Researcher: The target is a GAF domain-containing protein from Bhargavaea: MNEPTIYQNVIDTLRERLGFDFMALAMEDAPSGFSVRWRVASGNLNNRYRRIVLRSGRGIAGTVFKTGKPLLVPHVDPGRHVPIVLDYPIVNTEGLTSIAAVPLYDSGRVKGVLLGGYRGGRAEMTETHCLEMAAASASVPGFDGKELVSR

The starting minibinder is: QRRPSRRSIRAKREQFRSQLQRVAEDAKRRIAAAISDRAERREWRRQIERAAELFMPFMLDQLEQQQ

The two are predicted to dock like this:
Amino acid sequence: MNEPTIYQNVIDTLRERLGFDFMALAMEDAPSGFSVRWRVASGNLNNRYRRIVLRSGRGIAGTVFKTGKPLLVPHVDPGRHVPIVLDYPIVNTEGLTSIAAVPLYDSGRVKGVLLGGYRGGRAEMTETHCLEMAAASASVPGFDGKELVSR
Amino acid sequence: QRRPSRRSIRAKREQFRSQLQRVAEDAKRRIAAAISDRAERREWRRQIERAAELFMPFMLDQLEQQQ
Repeated sequence: MNEPTIYQNVIDTLRERLGFDFMALAMEDAPSGFSVRWRVASGNLNNRYRRIVLRSGRGIAGTVFKTGKPLLVPHVDPGRHVPIVLDYPIVNTEGLTSIAAVPLYDSGRVKGVLLGGYRGGRAEMTETHCLEMAAASASVPGFDGKELVSR
Repeated sequence: QRRPSRRSIRAKREQFRSQLQRVAEDAKRRIAAAISDRAERREWRRQIERAAELFMPFMLDQLEQQQ
């Protein structure tokens, strides 16, 4: 079994267990290390997410990767969140109406980003969902959930 | 315009701690409803508690930087 299949199986399982319409995992492009890509997605409407390349600080994954902080948008309204839609290609491509994204840590560094979302206004992501997604890092190969201890 | 006092920062920290505890309890209830296997539920609860511990330092650091 190759590595992409393992990640796909894990993300499919997590999406089903947590009850999200959409879930995706972003990781650094090796060997460049300067960009982030959505590696796998579950519940996706199409495969356009594969074409998204994010730099540090750009888009959902780039922002979470740079800041190391969760990002929560309970309600995406194109008329009121135009800058978010324009800066968050995954939201536009997948038609998401509510999103949460969390950093995934390995050895004290952010090495990935996990995103969950809802469509059609059926539900809104909350801090509870963020915490569940952060806990899911233990289920994703290559992440230990440990951040820097110097606090 | 006022800078936060040490008492104000302590009060805000306690508010965040209480909020995070409530969020963690919500997450554990949702997992118990979603997963029937007892061993899997125990592992998820352990990971939720671990994740909550990781969230607290970030929130506290942000408060101290708002002087």

Where do they meet?

Modeller: Two binder helices lie against the target helix spanning E127 to A138, with the target's R17 and L18 on one side and P70 on the other. All the structures are computed models, so the binding outcomes are predictions rather than measurements. Substitutions are always in the binder, and the residues they touch are the target's.

Researcher: Take F16→R in the first helix, where phenylalanine has no lasting target contact. How does predicted binding shift, if at all?

Modeller: It shifts upward, making this the incumbent, the design to beat. Arginine finds no regular partner in this model either, so the contacts don't explain the gain.

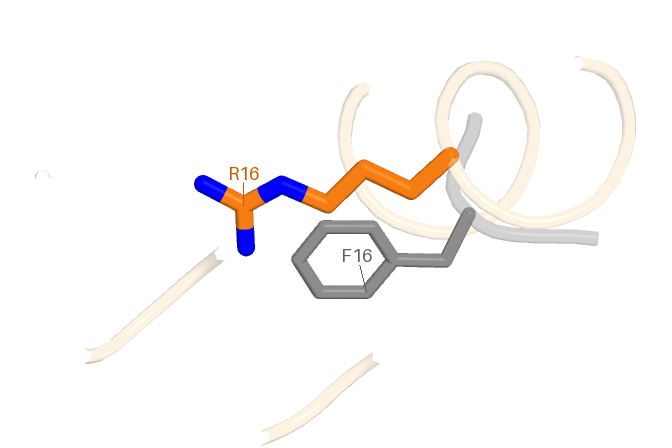
F16→R is shown with the old side chain gray and the new one orange; target residues, blue in close-ups, are too distant to appear here. Each close-up shows one of several predicted models, with close polar atoms joined by dashes; some don't hold up in repeat predictions, and the text doesn't count them.

Researcher: Rate D26→E, also in the first helix. The aspartate rests against target T128 and hydrogen-bonds to it.

Modeller: Most likely neutral for predicted binding, so D26 stays. Glutamate still touches T128 but drops the hydrogen bond, and binder A51 loses target A135. That bond appears to contribute little.

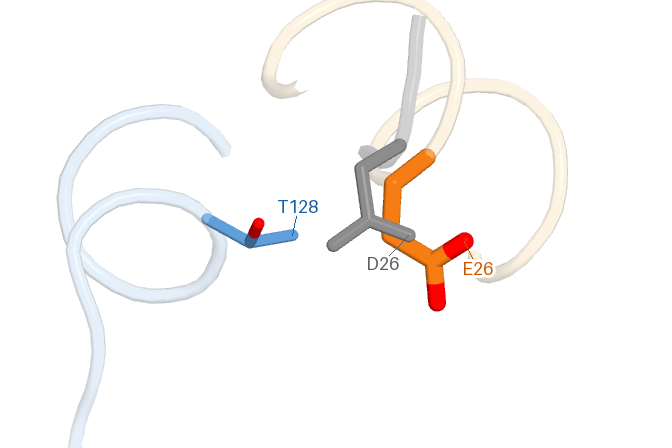
D26→E is shown beside target T128.

Researcher: In the second helix, I48 contacts target L131 and A135, and A51 contacts A134 and A135. Does I48→A + A51→G give better affinity than the incumbent has?

Modeller: No, far poorer predicted affinity, and it is dropped. No reliable binding arrangement emerges. Both substitutions remove nonpolar surface from a hydrophobic patch, and glycine may also loosen the helix, but their shares can't be separated.

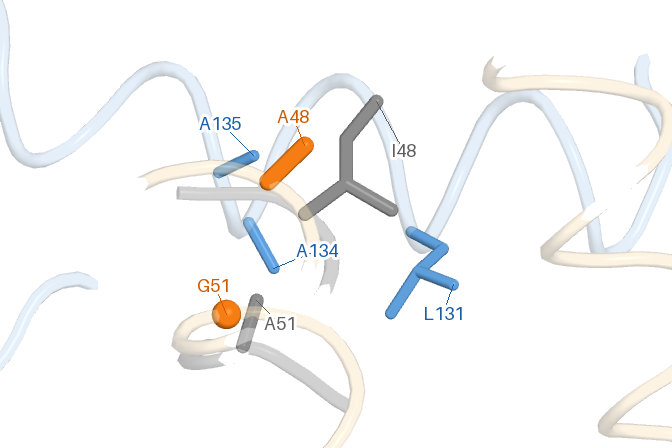
I48→A + A51→G is laid onto the earlier design's pose beside target L131, A134 and A135.

Researcher: How does binding shift with A24→L + Q47→V? A24 grazes target L131 from the first helix, while Q47 lies against A135 and A138 from the second.

Modeller: Sharply downward in the prediction, so the incumbent stands. The binder's placement becomes uncertain. Leucine might crowd a tight space, or beta-branched valine might weaken the helix.

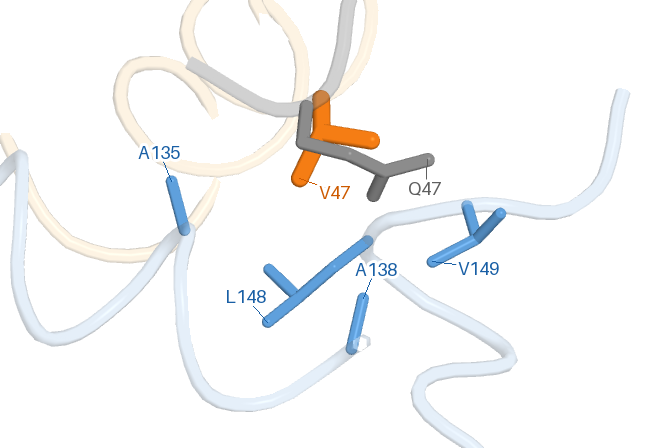
Q47→V is shown with target A135, A138, L148 and V149.

Researcher: Rate A27→S + E40→G. A27 sits against target E132, and E40, in the second helix, forms a salt bridge with target R17.

Modeller: Very harmful, the prediction says, and neither is kept. There is no dependable complex to inspect. Glycine cannot make the salt bridge, and serine favors helices less than alanine does, so either could be responsible.

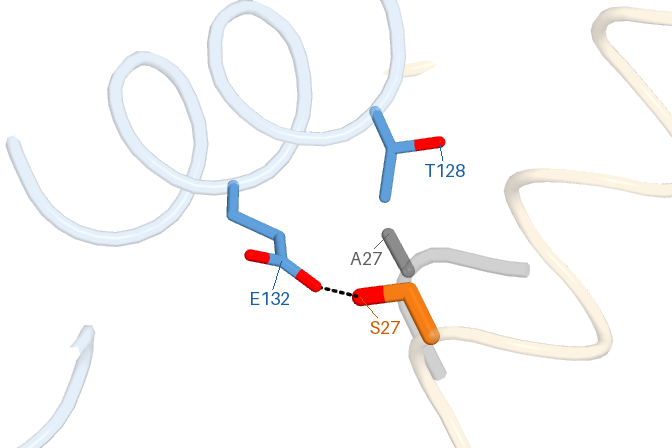
A27→S is shown near target T128 and E132.

Researcher: Does E40→K + F58→L improve affinity? E40 has that bridge to target R17, while F58, farther along the same helix, only brushes Y105.

Modeller: No, computed affinity is far poorer, and the incumbent stays. Lysine puts a positive charge beside target R17, L58 skims P70, and binder F55 picks up V102. Replacing attraction with repulsion is a plausible cause, though this round doesn't isolate it.

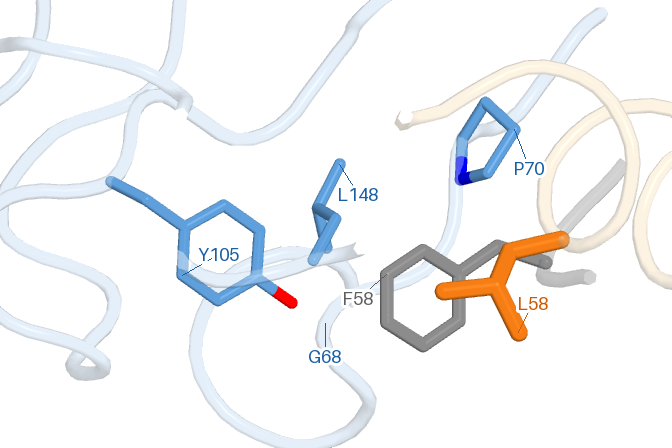
F58→L is shown with target G68, P70, Y105 and L148.

Researcher: What shift comes with A27→N + R30→T? Both first-helix residues touch target E132, and R30 also makes a salt bridge to it and a hydrogen bond to the backbone of target L18.

Modeller: A large predicted drop, so the pair is discarded. The model can't place this binder with confidence. Threonine lacks arginine's reach and charge, which probably costs both links, and asparagine may fit poorly where alanine sat.

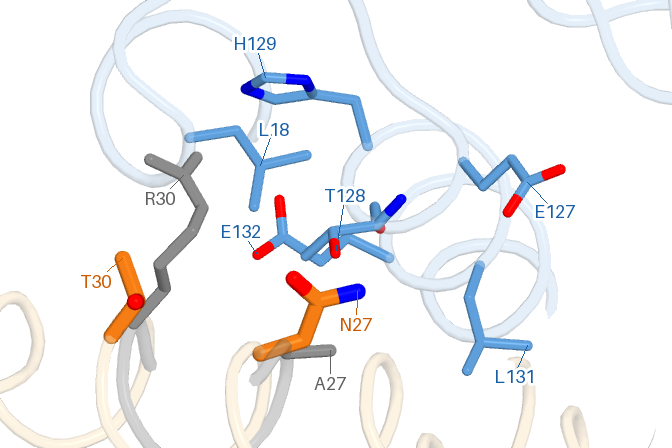
A27→N + R30→T is overlaid on the earlier design's pose near target L18, T128, L131 and E132.

Researcher: Rate R30→L alone, replacing that same link to target L18 and E132.

Modeller: Most likely very harmful to modelled binding, so R30 stays. Again no trustworthy arrangement appears, and here a single substitution is responsible. Leucine suits helices, so the likely loss is arginine's long, positive side chain, which can engage a carboxylate and a backbone carbonyl together.

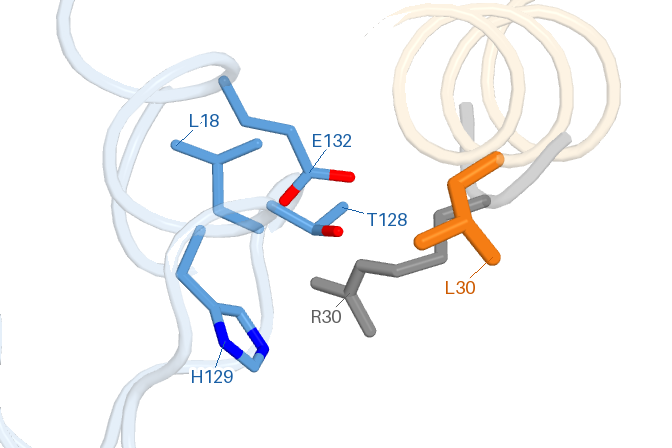
R30→L is shown with target L18, T128, H129 and E132.

Researcher: I31 only grazes target L18, and A51 sits against A134 and A135. Does I31→M + A51→L beat the incumbent's affinity?

Modeller: No, it is predicted to be far poorer and is set aside. With the complex unresolved, I can only infer that leucine may be too bulky where the helices approach closely. Methionine could also contribute.

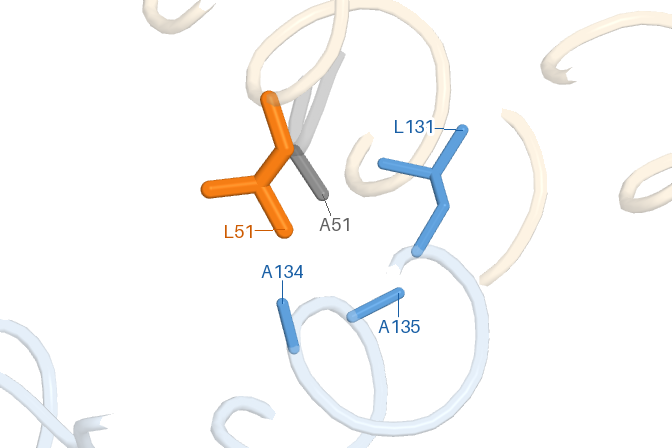
A51→L is shown against target L131, A134 and A135.

Researcher: How does binding shift with I31→M + A52→E? I31 has that light touch on target L18, and A52 rests on L131.

Modeller: Downward in the prediction, so neither is kept. M31 settles against target L18 and E132, and binder F58 gains K69 and P70. However, E52 hardly reaches L131, binder D26 loses T128, and R30 loses its backbone hydrogen bond. A charge beside hydrophobic L131 may be unwelcome, or methionine may disturb its neighbors.

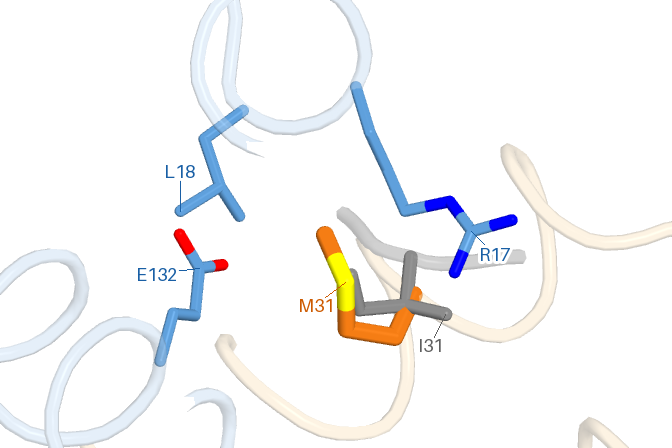
I31→M is shown with target R17, L18 and E132.

Researcher: Rate R30→G + E40→Q. These residues form the salt bridges to target E132 and R17, respectively.

Modeller: Predicted to be very harmful, leaving the incumbent in place. No convincing complex forms in the model. Both charges disappear, and the result fits the earlier sensitivity at R30, although glutamine's share is unknown.

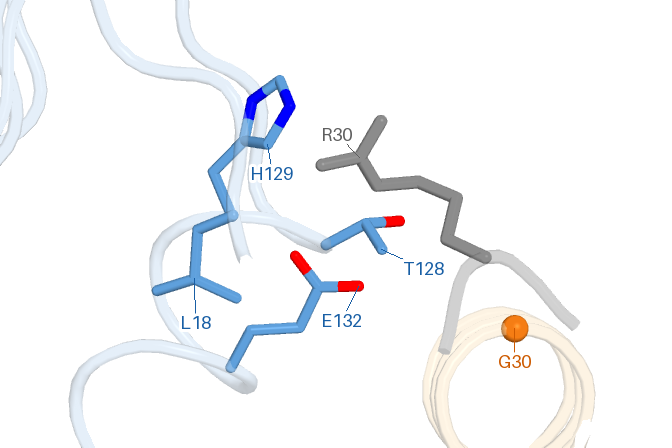
R30→G is shown near target L18, T128, H129 and E132.

Researcher: Does F58→L + Q62→E give better affinity? Late in the second helix, F58 brushes target Y105 and Q62 brushes P70.

Modeller: No, expected affinity is about equal, and the incumbent stays. L58 meets target K69, while E62 has no lasting partner. Binder R50 comes against the similarly charged target K146, and R30 loses its backbone hydrogen bond. Leucine seems tolerable at 58, which adds to the suspicion of E40→K earlier.

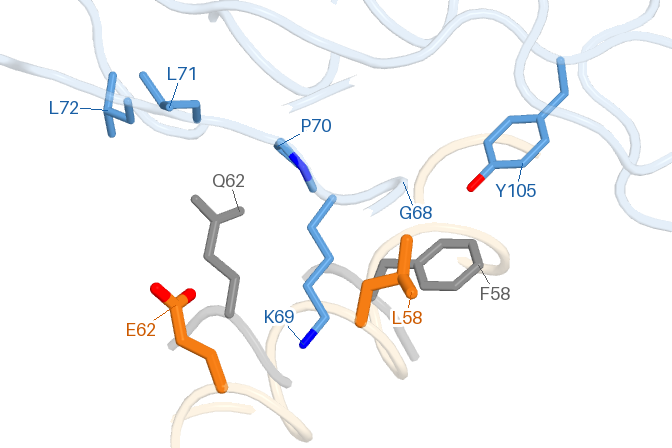
F58→L + Q62→E is shown with target G68 through L72 and Y105.

Researcher: How does Q62→E + Q65→A shift binding? Q62 skims target P70, and Q65 holds no regular contact.

Modeller: Predicted binding hardly shifts, so neither is adopted. Neither new side chain engages the target steadily, although binder F55 gains L131 and F58 gains K69. Positions 62 and 65 seem peripheral.

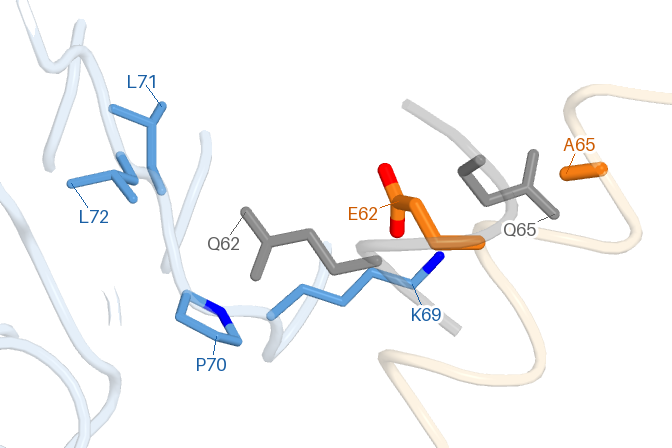
Q62→E + Q65→A is shown near target K69, P70, L71 and L72.

Researcher: Rate L54→R + M59→S in the second helix. In the incumbent, L54 has no persistent contact and M59 leans on target P70.

Modeller: Beneficial, by the prediction, and both join R16 in the new incumbent. R54 lies against target Y105 and E147 and hydrogen-bonds to the backbone of G145. S59 lets go of P70, while binder F55 gains C130 and L131. Arginine's reach or better seating of F55 could explain it, but neither substitution earns the credit alone.

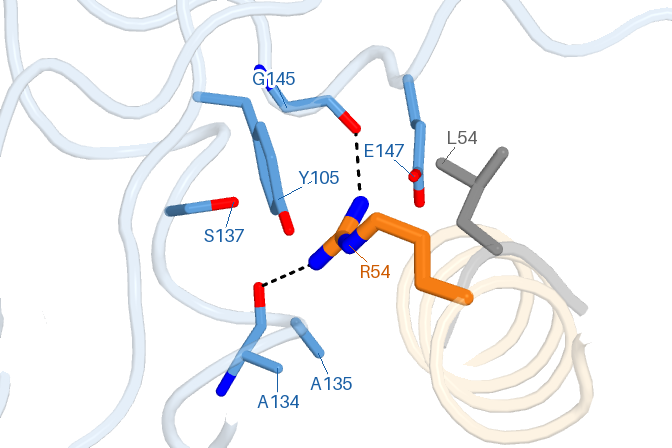
L54→R is shown with target residues including Y105, G145 and E147.

Researcher: Does V23→I + L63→H improve on that affinity? V23 nestles against target E127, T128 and L131, and L63 touches P70.

Modeller: No, modelled affinity is about equal, and the incumbent holds. Isoleucine keeps valine's partners, as suits a conservative change, while histidine has no steady one. Binder R50 gains a hydrogen bond to the backbone of target D144, perhaps offsetting the contacts that binder Q19, I48 and R54 lose with E127, A135 and Y105, respectively.

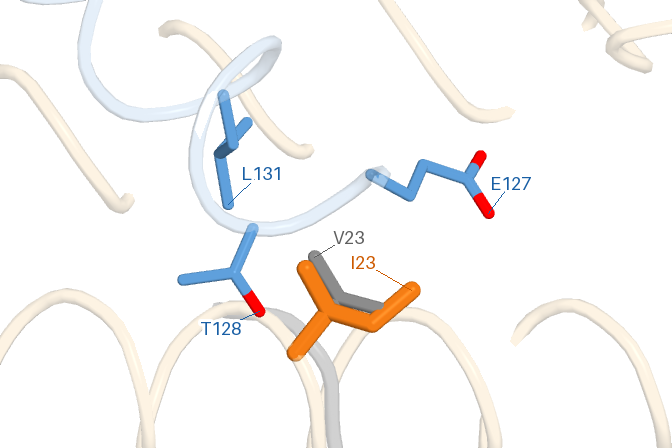
V23→I is shown against target E127, T128 and L131.

Researcher: What shift follows Q47→E, where glutamine lies on target A135 and A138?

Modeller: Essentially none is predicted, so Q47 stays. Glutamate covers the same alanines, though binder Q19, I48 and R54 lose the same contacts as in the previous round. Shape may matter more than charge here.

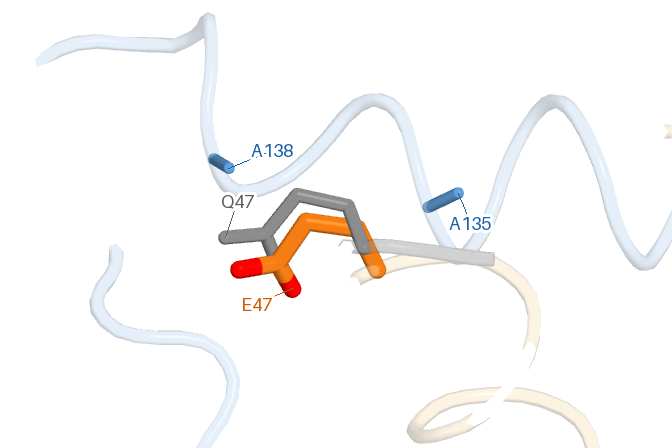
Q47→E is shown beside target A135 and A138.

Researcher: Rate A34→R + R54→E. A34, at the end of the first helix, just reaches target R17, while R54 touches Y105 and E147 and bonds to G145.

Modeller: Most likely beneficial to predicted binding, and both enter the incumbent. R34 hydrogen-bonds to the backbone of target E16 and R17 and rests on L18, while E54 has no stable contact. The binder repositions, its W44 gaining target L18 and its Q19 losing the bond to E127. The new backbone bonds may outweigh what R54 supplied, but the two effects aren't separated.

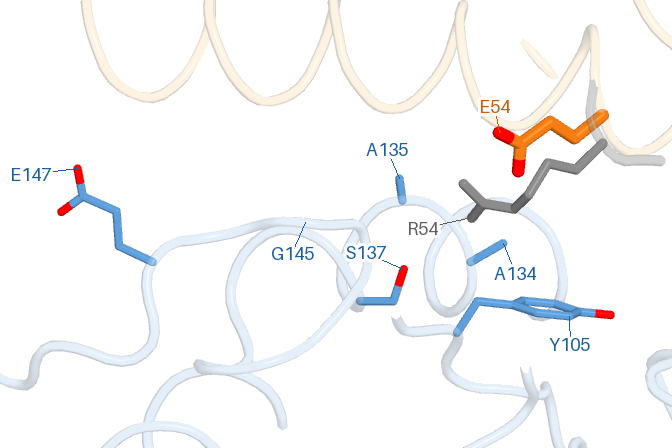
R54→E is shown with target residues including Y105, G145 and E147.

Researcher: Does I35→H + F58→Y give better affinity? I35, in the connecting loop, rests on target R17, and F58 now lies against K69 and P70.

Modeller: No, predicted affinity is far poorer, and both are dropped. Each new residue keeps the old partners, and tyrosine adds a hydrogen bond to the backbone of target G68. Binder D26 gains one to T128, while A51 loses A135. These contacts don't account for so large a fall.

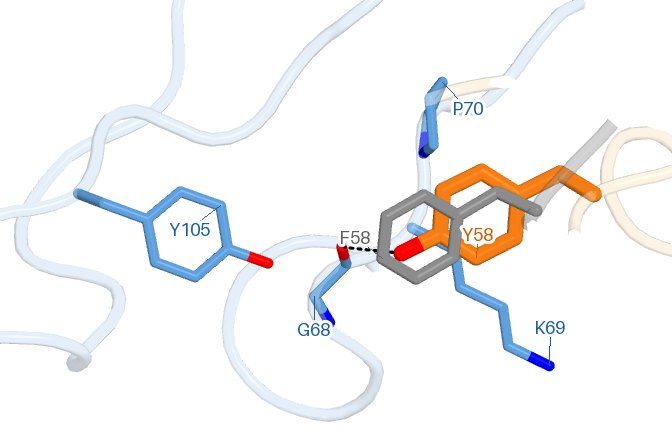
F58→Y is shown with target G68, K69, P70 and Y105.

Researcher: How does binding shift with V23→A + E54→R? V23 touches target E127, T128 and L131, and E54 has no regular partner.

Modeller: It stays about level in the prediction, so the incumbent remains. A23 keeps only E127, and R54 hydrogen-bonds to the backbone of target A134. The binder moves, bringing its L20 and L60 onto E127, while I48 loses L131 and A51 loses A135. The rearrangement may compensate for the smaller side chain at 23.

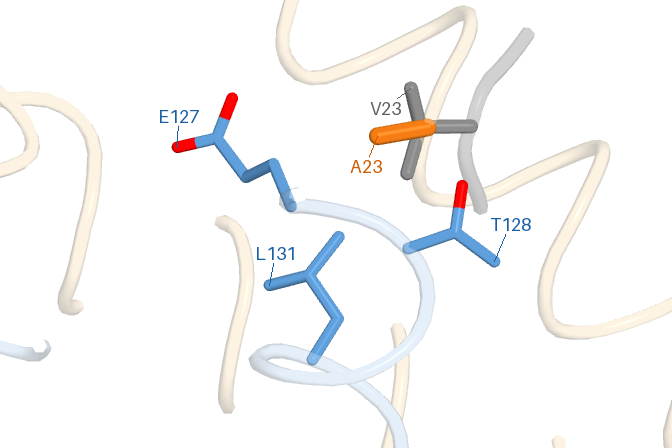
V23→A is shown beside target E127, T128 and L131.

Researcher: Which design comes out best overall?

Modeller: The one carrying F16→R + A34→R + L54→E + M59→S, predicted to bind far better than the start: QRRPSRRSIRAKREQRRSQLQRVAEDAKRRIAARISDRAERREWRRQIERAAEEFMPFSLDQLEQQQ

Its interface is modelled with confidence, and binder R16 now forms a salt bridge with target E127.

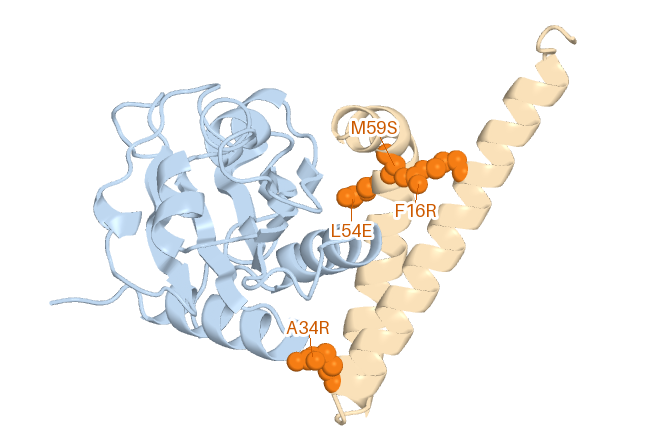
The whole final complex shows the target in pale blue and the binder in pale orange, with side chains that differ from the start as orange spheres.

Researcher: What does this target want from a binder?

Modeller: The predictions favor a nonpolar center with charged anchors beside it. Binder V23, I48, A51, A52 and F55 cover the target helix around L131, A134 and A135, with small side chains at 51 and 52. The large aromatic W44 spans from that helix to target L14 and L18.

The clearest requirement is arginine at binder position 30, linking target E132 to the L18 backbone. Glutamate at 40, facing target R17, and arginine at 34, reaching the nearby backbone, also look favorable, though that evidence comes from paired substitutions. Positions 23, 26 and 47 accept similar side chains, and 54 shows no consistent charge preference.

The predictions argue against replacing R30 and, less certainly, against removing or reversing the charge at 40, trimming I48, enlarging the alanines at 24, 27 and 51, or putting a charge at 52. They also disfavor histidine at 35 together with tyrosine at 58, despite the added hydrogen bonds.